The target is a head-tail connector protein from Tissierellales.

Target sequence: MINLQETKEWLRVDYDEDDTQIQLLIDTAETYLRDSIDDFDIKLVNDKFKNKAKLVMLVLVTNWYDNREFTELNVDEKVRYTINSLIQQMKHGYYGDINE

Starting nanobody, numbered sequentially along the chain: EVQLLESGGGLVQPGGSLRLSCAASGRIFPGLVLAWFRQAPGKERELVSEIDRKGSTKYADSVKGRFTISRDNSKNTLYLQMNSLKPEDTAVYYCNAHLVVVGRRLDYWGQGTLVTVSS

Predicted complex (target, then binder):
């Protein structure tokens, strides 16, 4: 999915003091998606699904990190709408091109 | 995956005390909002107490001053100290944890532990 180092690069964090907090945010975003989306691990082999999942996770972690809290997205309405749309696509979209 | 397991229920006389525990699995326990709910026979499940990530608490009016909720993030454990128990506290008590992400709520529930307050 996403790891600590690539997430720190995305956040532009080059120090280690927040590593435990950043890892908690990563784990929380991933657990939320896995537990709220049926067949998450099966769907994850599909590149479209995976890319959507990575983008959602990075936006959530960035928002929570910038606010130092698990808060609602503090972004303009277009970005909020797009993230919600991606989550709905991940829940209800067709990802039948997964490997058996 | 968050799994919750309650313990500490049992039979106690009115005026007695019990301490409920809820052991949680997973790495995201510190990020969860935690609660105790209860359901008496023939009644709907009701909120007893809630504790957020920062330790701020809420209590149902019927238990204020008698029950104390607490959390220990180092042990992934939620507690409910119940004092001055009354027969009307008899119920199955459920551990709850939840997240709200982009306005959507995800709940995790334990299987429950029975508390009986009777002479």
């Amino acid at each position: 999915m996403i790891n600590l180092q690539e997430t720190k690069e995305w956040l532009r964090v080059d120090y280690d003091e927040d590593d435990t907090q950043i890892q908690l945010l990563i784990d929380t975003a991933e657990t939320y998606l896995r537990d709220s989306i049926d067949d998450f691990d099966i769907k994850l082999v599909n590149d479209k699904f995976k890319n959507k999942a990575k983008l959602v996770m990075l936006v959530l972690v960035t928002n929570w990190y910038d606010n130092r809290e698990f808060t609602e997205l503090n972004v303009d309405e277009k970005v909020r709408y797009t993230i919600n749309s991606l989550i709905q696509q991940m829940k209800h979209g067709y990802y039948g091109d997964i490997n058996e | 995956e968050v799994q919750l397991l309650e313990s500490g229920g049992g039979l106690v006389q009115p005026g007695g005390s019990l301490r409920l525990s809820c052991a949680a699995s997973g790495r995201i326990f510190p990020g969860l909002v935690l609660a105790w709910f209860r359901q008496a026979p023939g009644k709907e499940r009701e909120l007893v107490s809630e504790i957020d990530r920062k330790g701020s608490t809420k209590y149902a009016d019927s238990v204020k001053g008698r029950f104390t909720i607490s959390r220990d993030n180092s042990k992934n454990t939620l507690y409910l100290q119940m004092n001055s128990l009354k027969p009307e506290d008899t119920a199955v008590y459920y551990c709850n944890a939840h997240l709200v992400v982009v306005g959507r709520r995800l709940d995790y529930w334990g299987q429950g532990t029975l508390v009986t307050v009777s002479s």

All structures and outcomes here are computed, with each change judged from a predicted interface rather than measured.

## Trial 1: L99Y, V102I, R104P

These three CDR3 replacements make the modelled interaction stronger and become the running best. Y99 keeps leucine's contacts with target T28 and Y32. As the pose shifts, I102 settles against target L60, N63, L73, V75 and I83, a largely hydrophobic patch, and the loop's backbone hydrogen bonds to target E72 disappear. Proline removes a positive charge near target K91, touches I87 and makes a backbone hydrogen bond with Y32. Any of these could contribute.

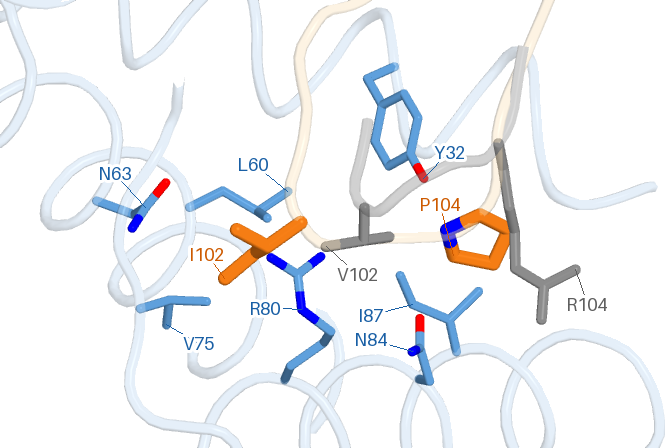
V102I and R104P near target Y32, L60 and I87, with old side chains gray, new ones orange and target residues blue. Dashes in these pictures mark polar contacts in a single prediction; a bond that most other predictions lack is treated as absent in the text.

## Trial 2: P30I, D52S, Y108M

With P30I, D52S and Y108M, the modelled interaction gets much weaker, and no reliable pose emerges. The original residues touched target L24, T71 and D35, respectively. Methionine cannot reproduce tyrosine's hydrogen bond to D35, but the three effects cannot be separated.

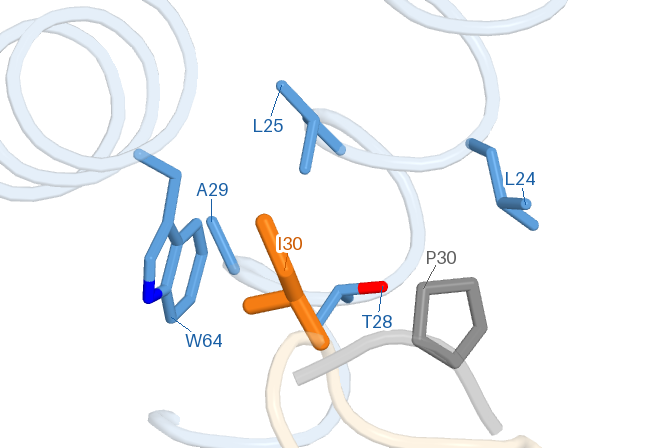
P30I laid onto the earlier pose, near target L24, L25 and W64.

## Trial 3: I28V

I28V in CDR1 strengthens the modelled interaction and joins the running best. Valine is one carbon smaller, yet touches the same target residues, D27, T28 and T31. Binder R53 loses a hydrogen bond to the backbone of target N67. The contacts do not explain the gain.

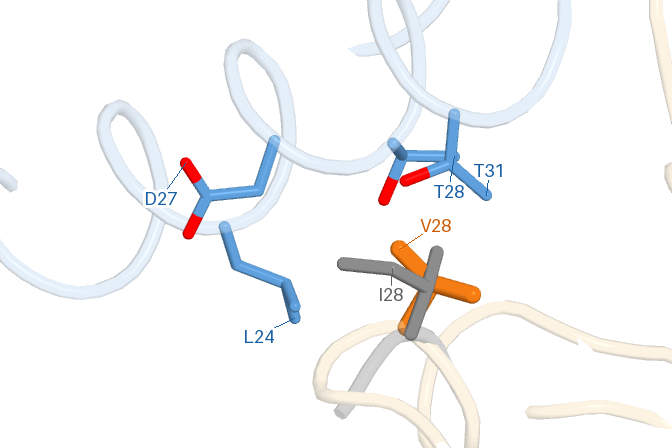
I28V beside target D27, T28 and T31.

## Trial 4: P104R

Restoring arginine with P104R leaves the modelled interaction far weaker, without a dependable pose. Proline sat against target I87, its backbone bonded to Y32. Arginine probably loosens the loop and may renew the repulsion with target K91. This reversal shows that the current design relies on P104.

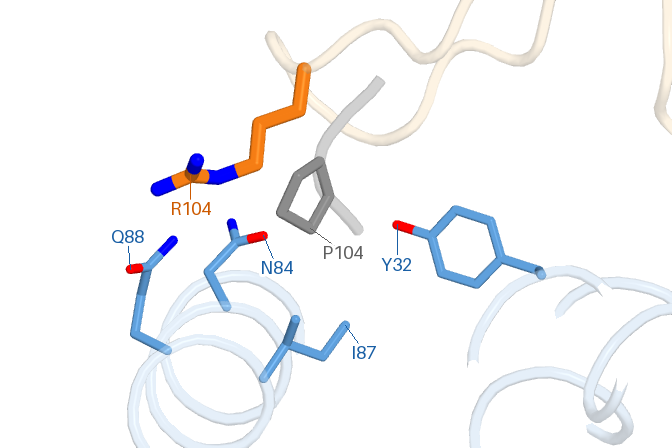
P104R laid onto the earlier pose, near target Y32 and I87.

## Trial 5: Y99N

The modelled interaction weakens sharply with Y99N, and the binder's placement becomes uncertain. Tyrosine lay against target T28 and Y32, as leucine did originally. Small, polar asparagine probably lacks the nonpolar surface to cover them.

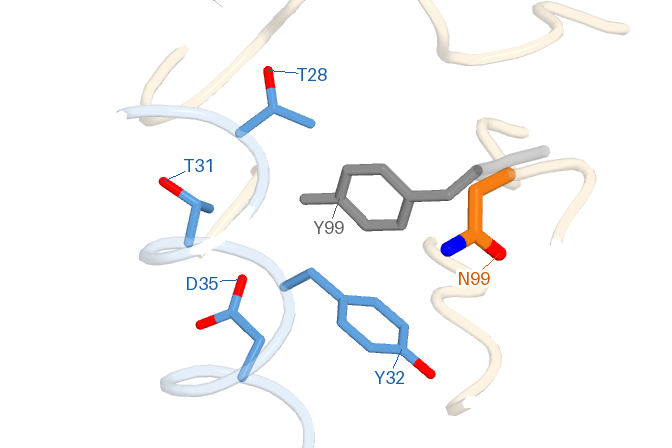
Y99N laid onto the earlier pose, near target T28 and Y32.

## Trial 6: R53H

R53H in CDR2 gives a weaker modelled interaction. Arginine hydrogen-bonded to the backbone of target F70, whereas histidine bonds to that of E69 and presses against both residues. Binder F29 gains contacts, but V28 loses target T28 and T31, and K54 loses its bond to target R68. The cost may lie in this wider rearrangement.

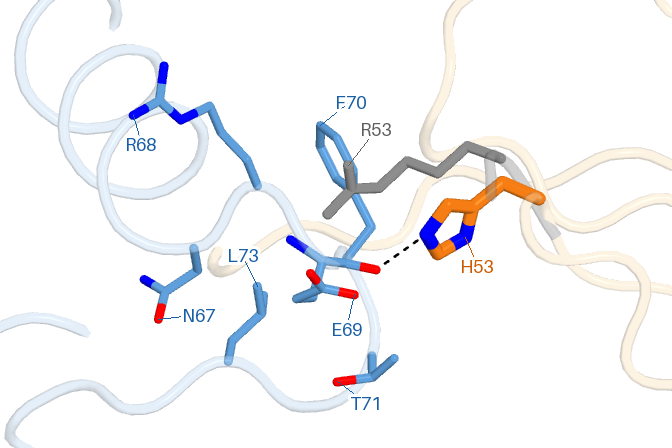
R53H beside target E69 and F70.

## Trial 7: G31M

With G31M in CDR1, the modelled interaction grows stronger, and the running best takes on the methionine. Glycine made no lasting contact, while M31 reaches target L24, L25, T28 and W64. Its flexible, nonpolar side chain likely covers hydrophobic surface that had gone unused, outweighing a lost contact between binder K54 and target E69.

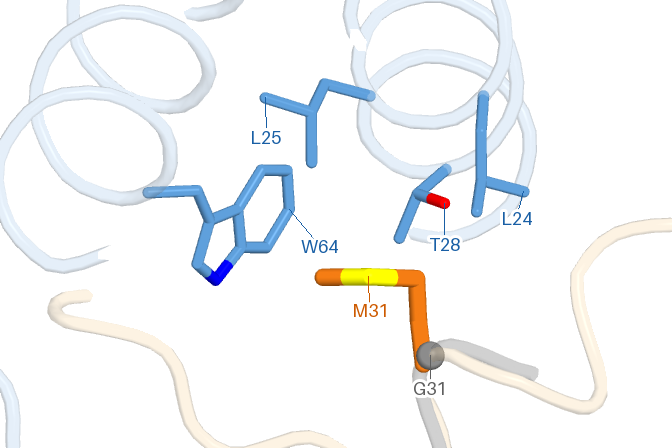
G31M among target L24, L25, T28 and W64.

## Trial 8: M31L, I102R, P104N

Together, M31L, I102R and P104N greatly weaken the modelled interaction, leaving no trustworthy pose. Leucine shortens the side chain facing target L25 and W64, arginine brings charge to the patch around L60 and I83, and asparagine removes the proline beside I87. Given trial 4, losing proline could be enough, though no replacement is isolated.

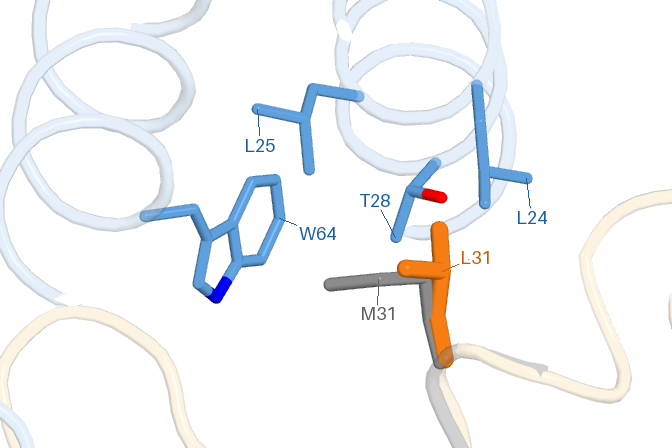
M31L laid onto the earlier pose, near target L24, L25 and W64.

## Trial 9: I102F

I102F makes the modelled interaction weaker. Phenylalanine retains target L60, N63, V75 and I83, loses L73, and adds contact and a backbone hydrogen bond with R80. The pocket is largely nonpolar, but a bulky, rigid ring may fit it less comfortably.

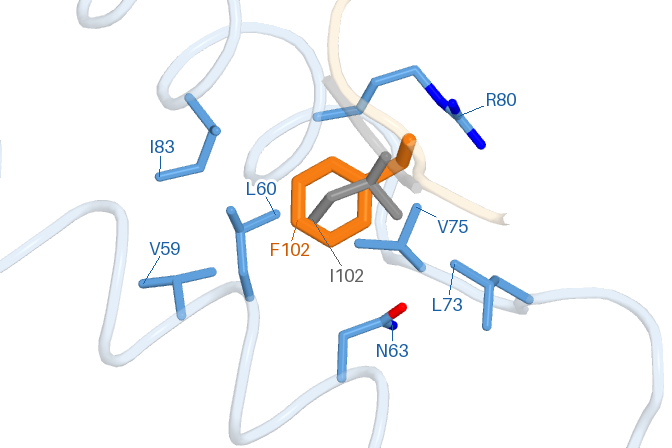
I102F among target L60, L73, R80 and I83.

## Trial 10: Y99L, V100G, I102V

A much weaker modelled interaction follows Y99L, V100G and I102V, with no convincing pose. All three shrink CDR3 side chains, which had touched target T28 and Y32, L73, and the L60 pocket, respectively. Glycine may also loosen the backbone that bonded to target W64. Their individual shares are unknown.

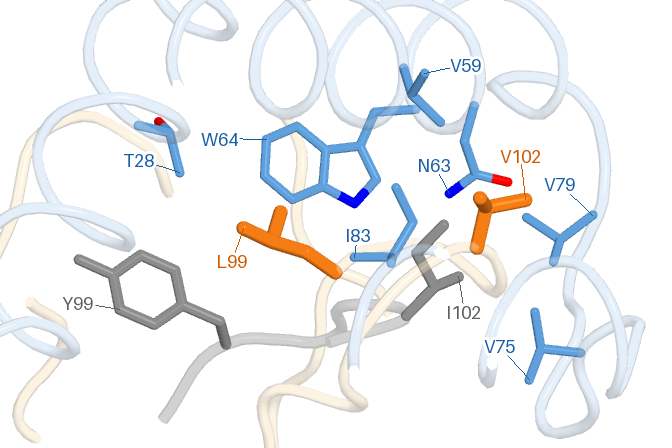
I102V and Y99L with target T28, N63, V75 and I83.

## Trial 11: Y108G

Y108G, at the end of CDR3, weakens the modelled interaction considerably. Tyrosine both rested against target D35 and hydrogen-bonded to it, while glycine makes no consistent contact. Binder I102 also loses target I83, suggesting that the tyrosine helps seat the whole loop.

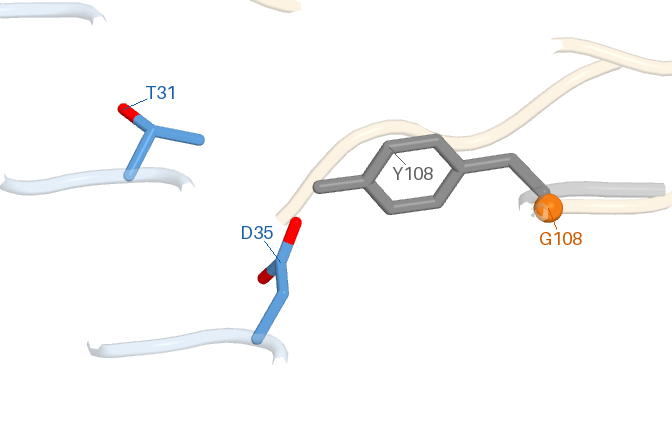
Y108G near target T31 and D35.

## Trial 12: G103D

The modelled interaction becomes far weaker with G103D. Glycine only grazed target Y32, I83, N84 and I87. Aspartate contacts N84 and forms a salt bridge with R80, but its neighbours shift: binder V101 loses target Y32 and W64, and I102 loses N63. The new charge pair apparently cannot pay for the disturbed loop.

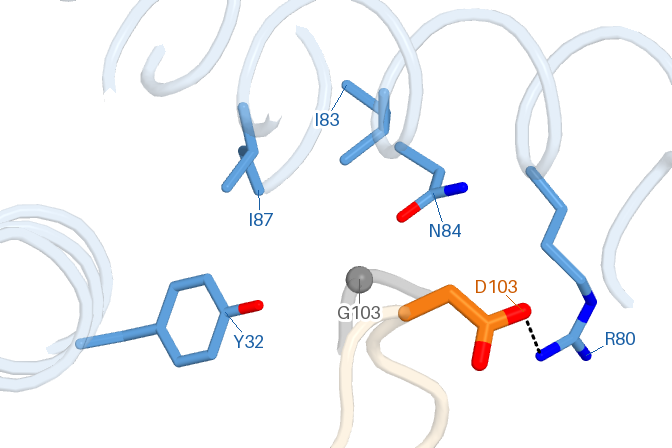
G103D near target R80, I83 and N84.

## Trial 13: V100M

V100M leaves the modelled interaction essentially unchanged and is not kept. Methionine preserves both the contact with target L73 and the hydrogen bond to W64, which uses the binder's backbone and so needs no particular side chain. Added CDR2 contacts with target N67 and E69 bring no clear benefit.

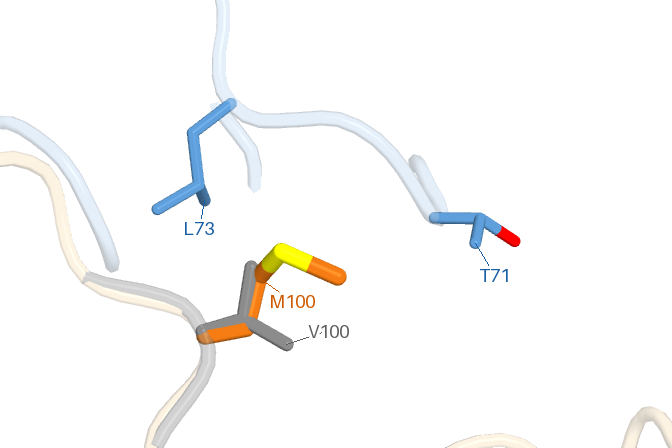
V100M beside target T71 and L73.

## Trial 14: R27S, V101P, I102L

Combining R27S, V101P and I102L makes the modelled interaction much weaker. Serine, like arginine, only skims target L24 and D27. L102 keeps most of the pocket, losing target I83 and gaining a backbone bond with R80. P101 gives up valine's contacts with target Y32, L60 and W64, making it the likeliest cause, though it is not tested alone.

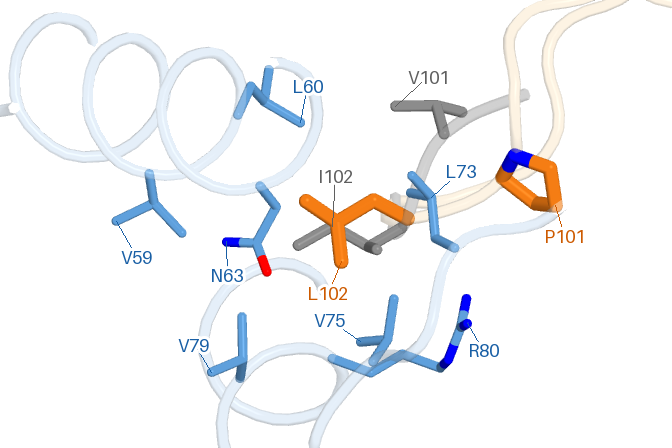
I102L and V101P near target L60, L73 and R80.

## Trial 15: R53M

The modelled interaction holds about steady with R53M, so the running best keeps arginine. Its hydrogen bonds to the backbone of target F70 and T71 vanish, as does binder K54's bond to R68, and methionine finds no regular partner. These bonds seem to contribute little, so histidine's earlier cost probably came from other shifts.

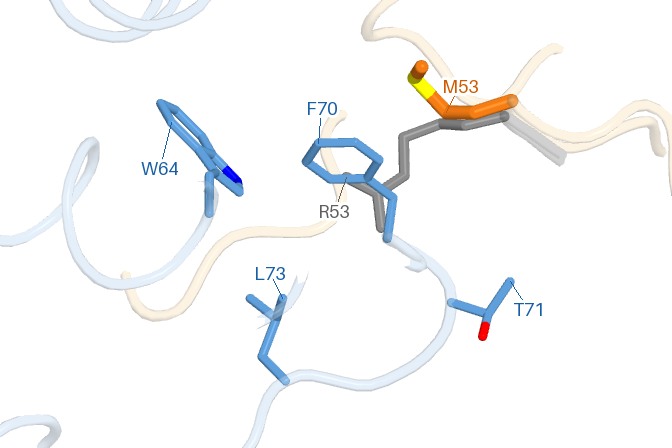
R53M near target F70 and T71.

## Trial 16: G103H

G103H produces a far weaker modelled interaction. Histidine makes firmer contact with target N84 than glycine did, but binder I102 loses target N63 and L73. As with aspartate, adding a side chain seems to displace the neighbouring part of CDR3.

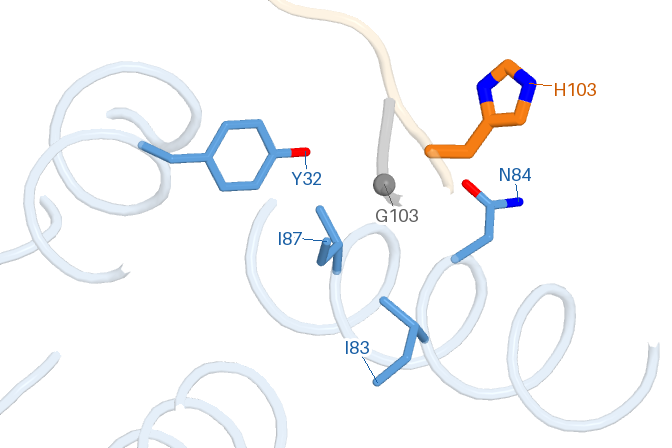
G103H near target Y32, N84 and I87.

## Trial 17: G103I

With G103I, the modelled interaction drops steeply. Isoleucine brushes the same target residues as glycine, while binder V101 loses target Y32 and I102 loses I83. Acidic, aromatic and aliphatic side chains have all been costly here, suggesting a need for glycine's small size or backbone freedom.

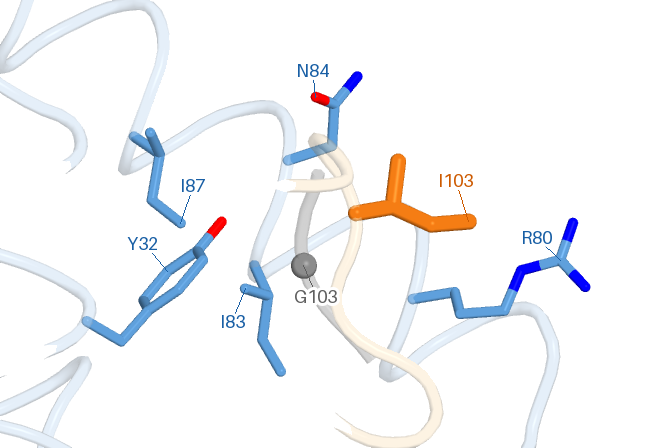
G103I near target Y32, I83 and I87.

## Trial 18: P30K, G103S, P104F

P30K, G103S and P104F weaken the modelled interaction greatly, and no pose is reliably predicted. Lysine brings charge to a position that touched nonpolar target L24. The other two remove the glycine and proline beside target I87, both sensitive in single replacements, so there are several plausible causes.

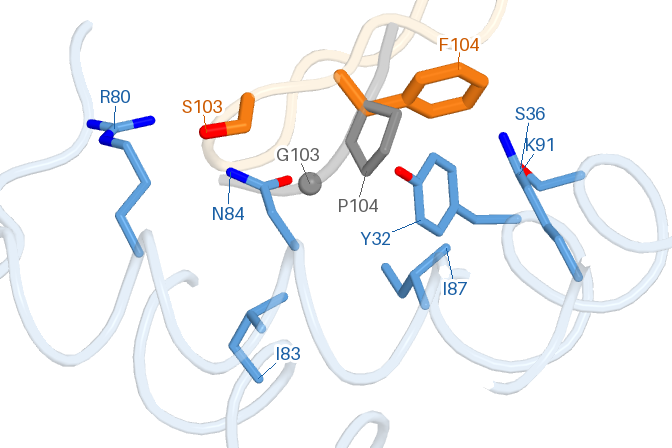
P104F and G103S laid onto the earlier pose, near target Y32, N84 and I87.

## Trial 19: I102S

I102S makes little difference to the modelled interaction and is not carried forward. Serine trades isoleucine's contacts with target L60, N63, L73, V75 and I83 for a hydrogen bond to N63. That bond may compensate, or filling the pocket may matter less than its nonpolar lining suggests.

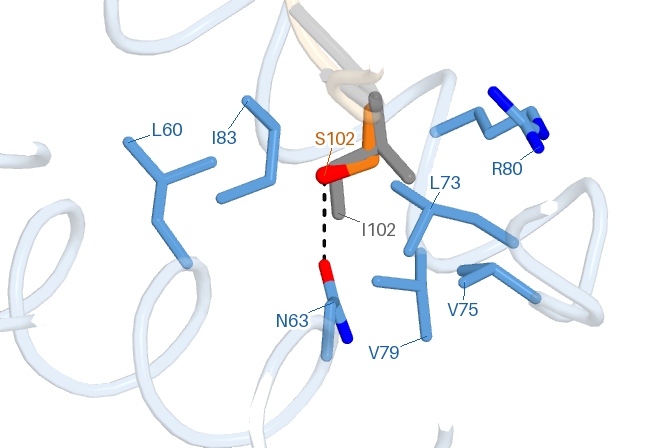
I102S near target L60, N63 and I83.

## The final design and what the target wants

The overall best is the design from trial 7, carrying I28V, G31M, L99Y, V102I and R104P. Its modelled interaction is far stronger than the starting design's, and its interface is confidently predicted.

Final sequence: EVQLLESGGGLVQPGGSLRLSCAASGRVFPMLVLAWFRQAPGKERELVSEIDRKGSTKYADSVKGRFTISRDNSKNTLYLQMNSLKPEDTAVYYCNAHYVVIGPRLDYWGQGTLVTVSS

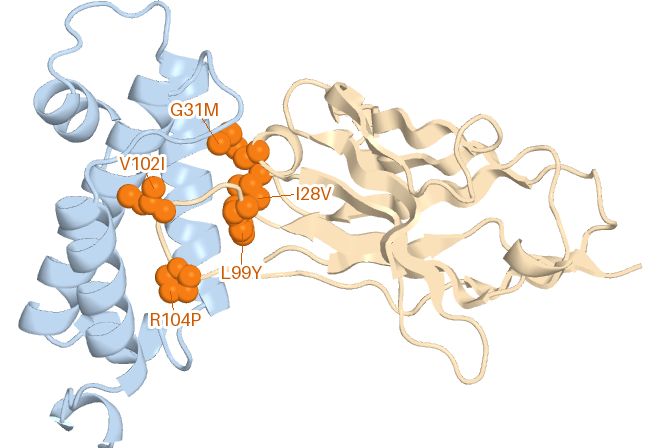
The final complex, with the target pale blue, the binder pale orange and side chains that differ from the start as orange spheres.

The predictions favor a binder whose CDR3 covers the target's nonpolar helical surface. Binder position 99 suits a large side chain such as tyrosine against target T28 and Y32, while V101 meets Y32, L60 and W64. G103 and P104 appear to shape the loop, and Y108 anchors it on target D35. In CDR1, the predictions favor valine over isoleucine at 28, and methionine at 31 to reach target L24, L25 and W64.

Other binder positions allow some choice: valine or methionine at 100, isoleucine or serine at 102, and arginine or methionine at 53.

The replacements to avoid, by these predictions, are arginine at 104, asparagine at 99, glycine at 108, phenylalanine at 102, histidine at 53 and added bulk at 103, even when it offers a salt bridge.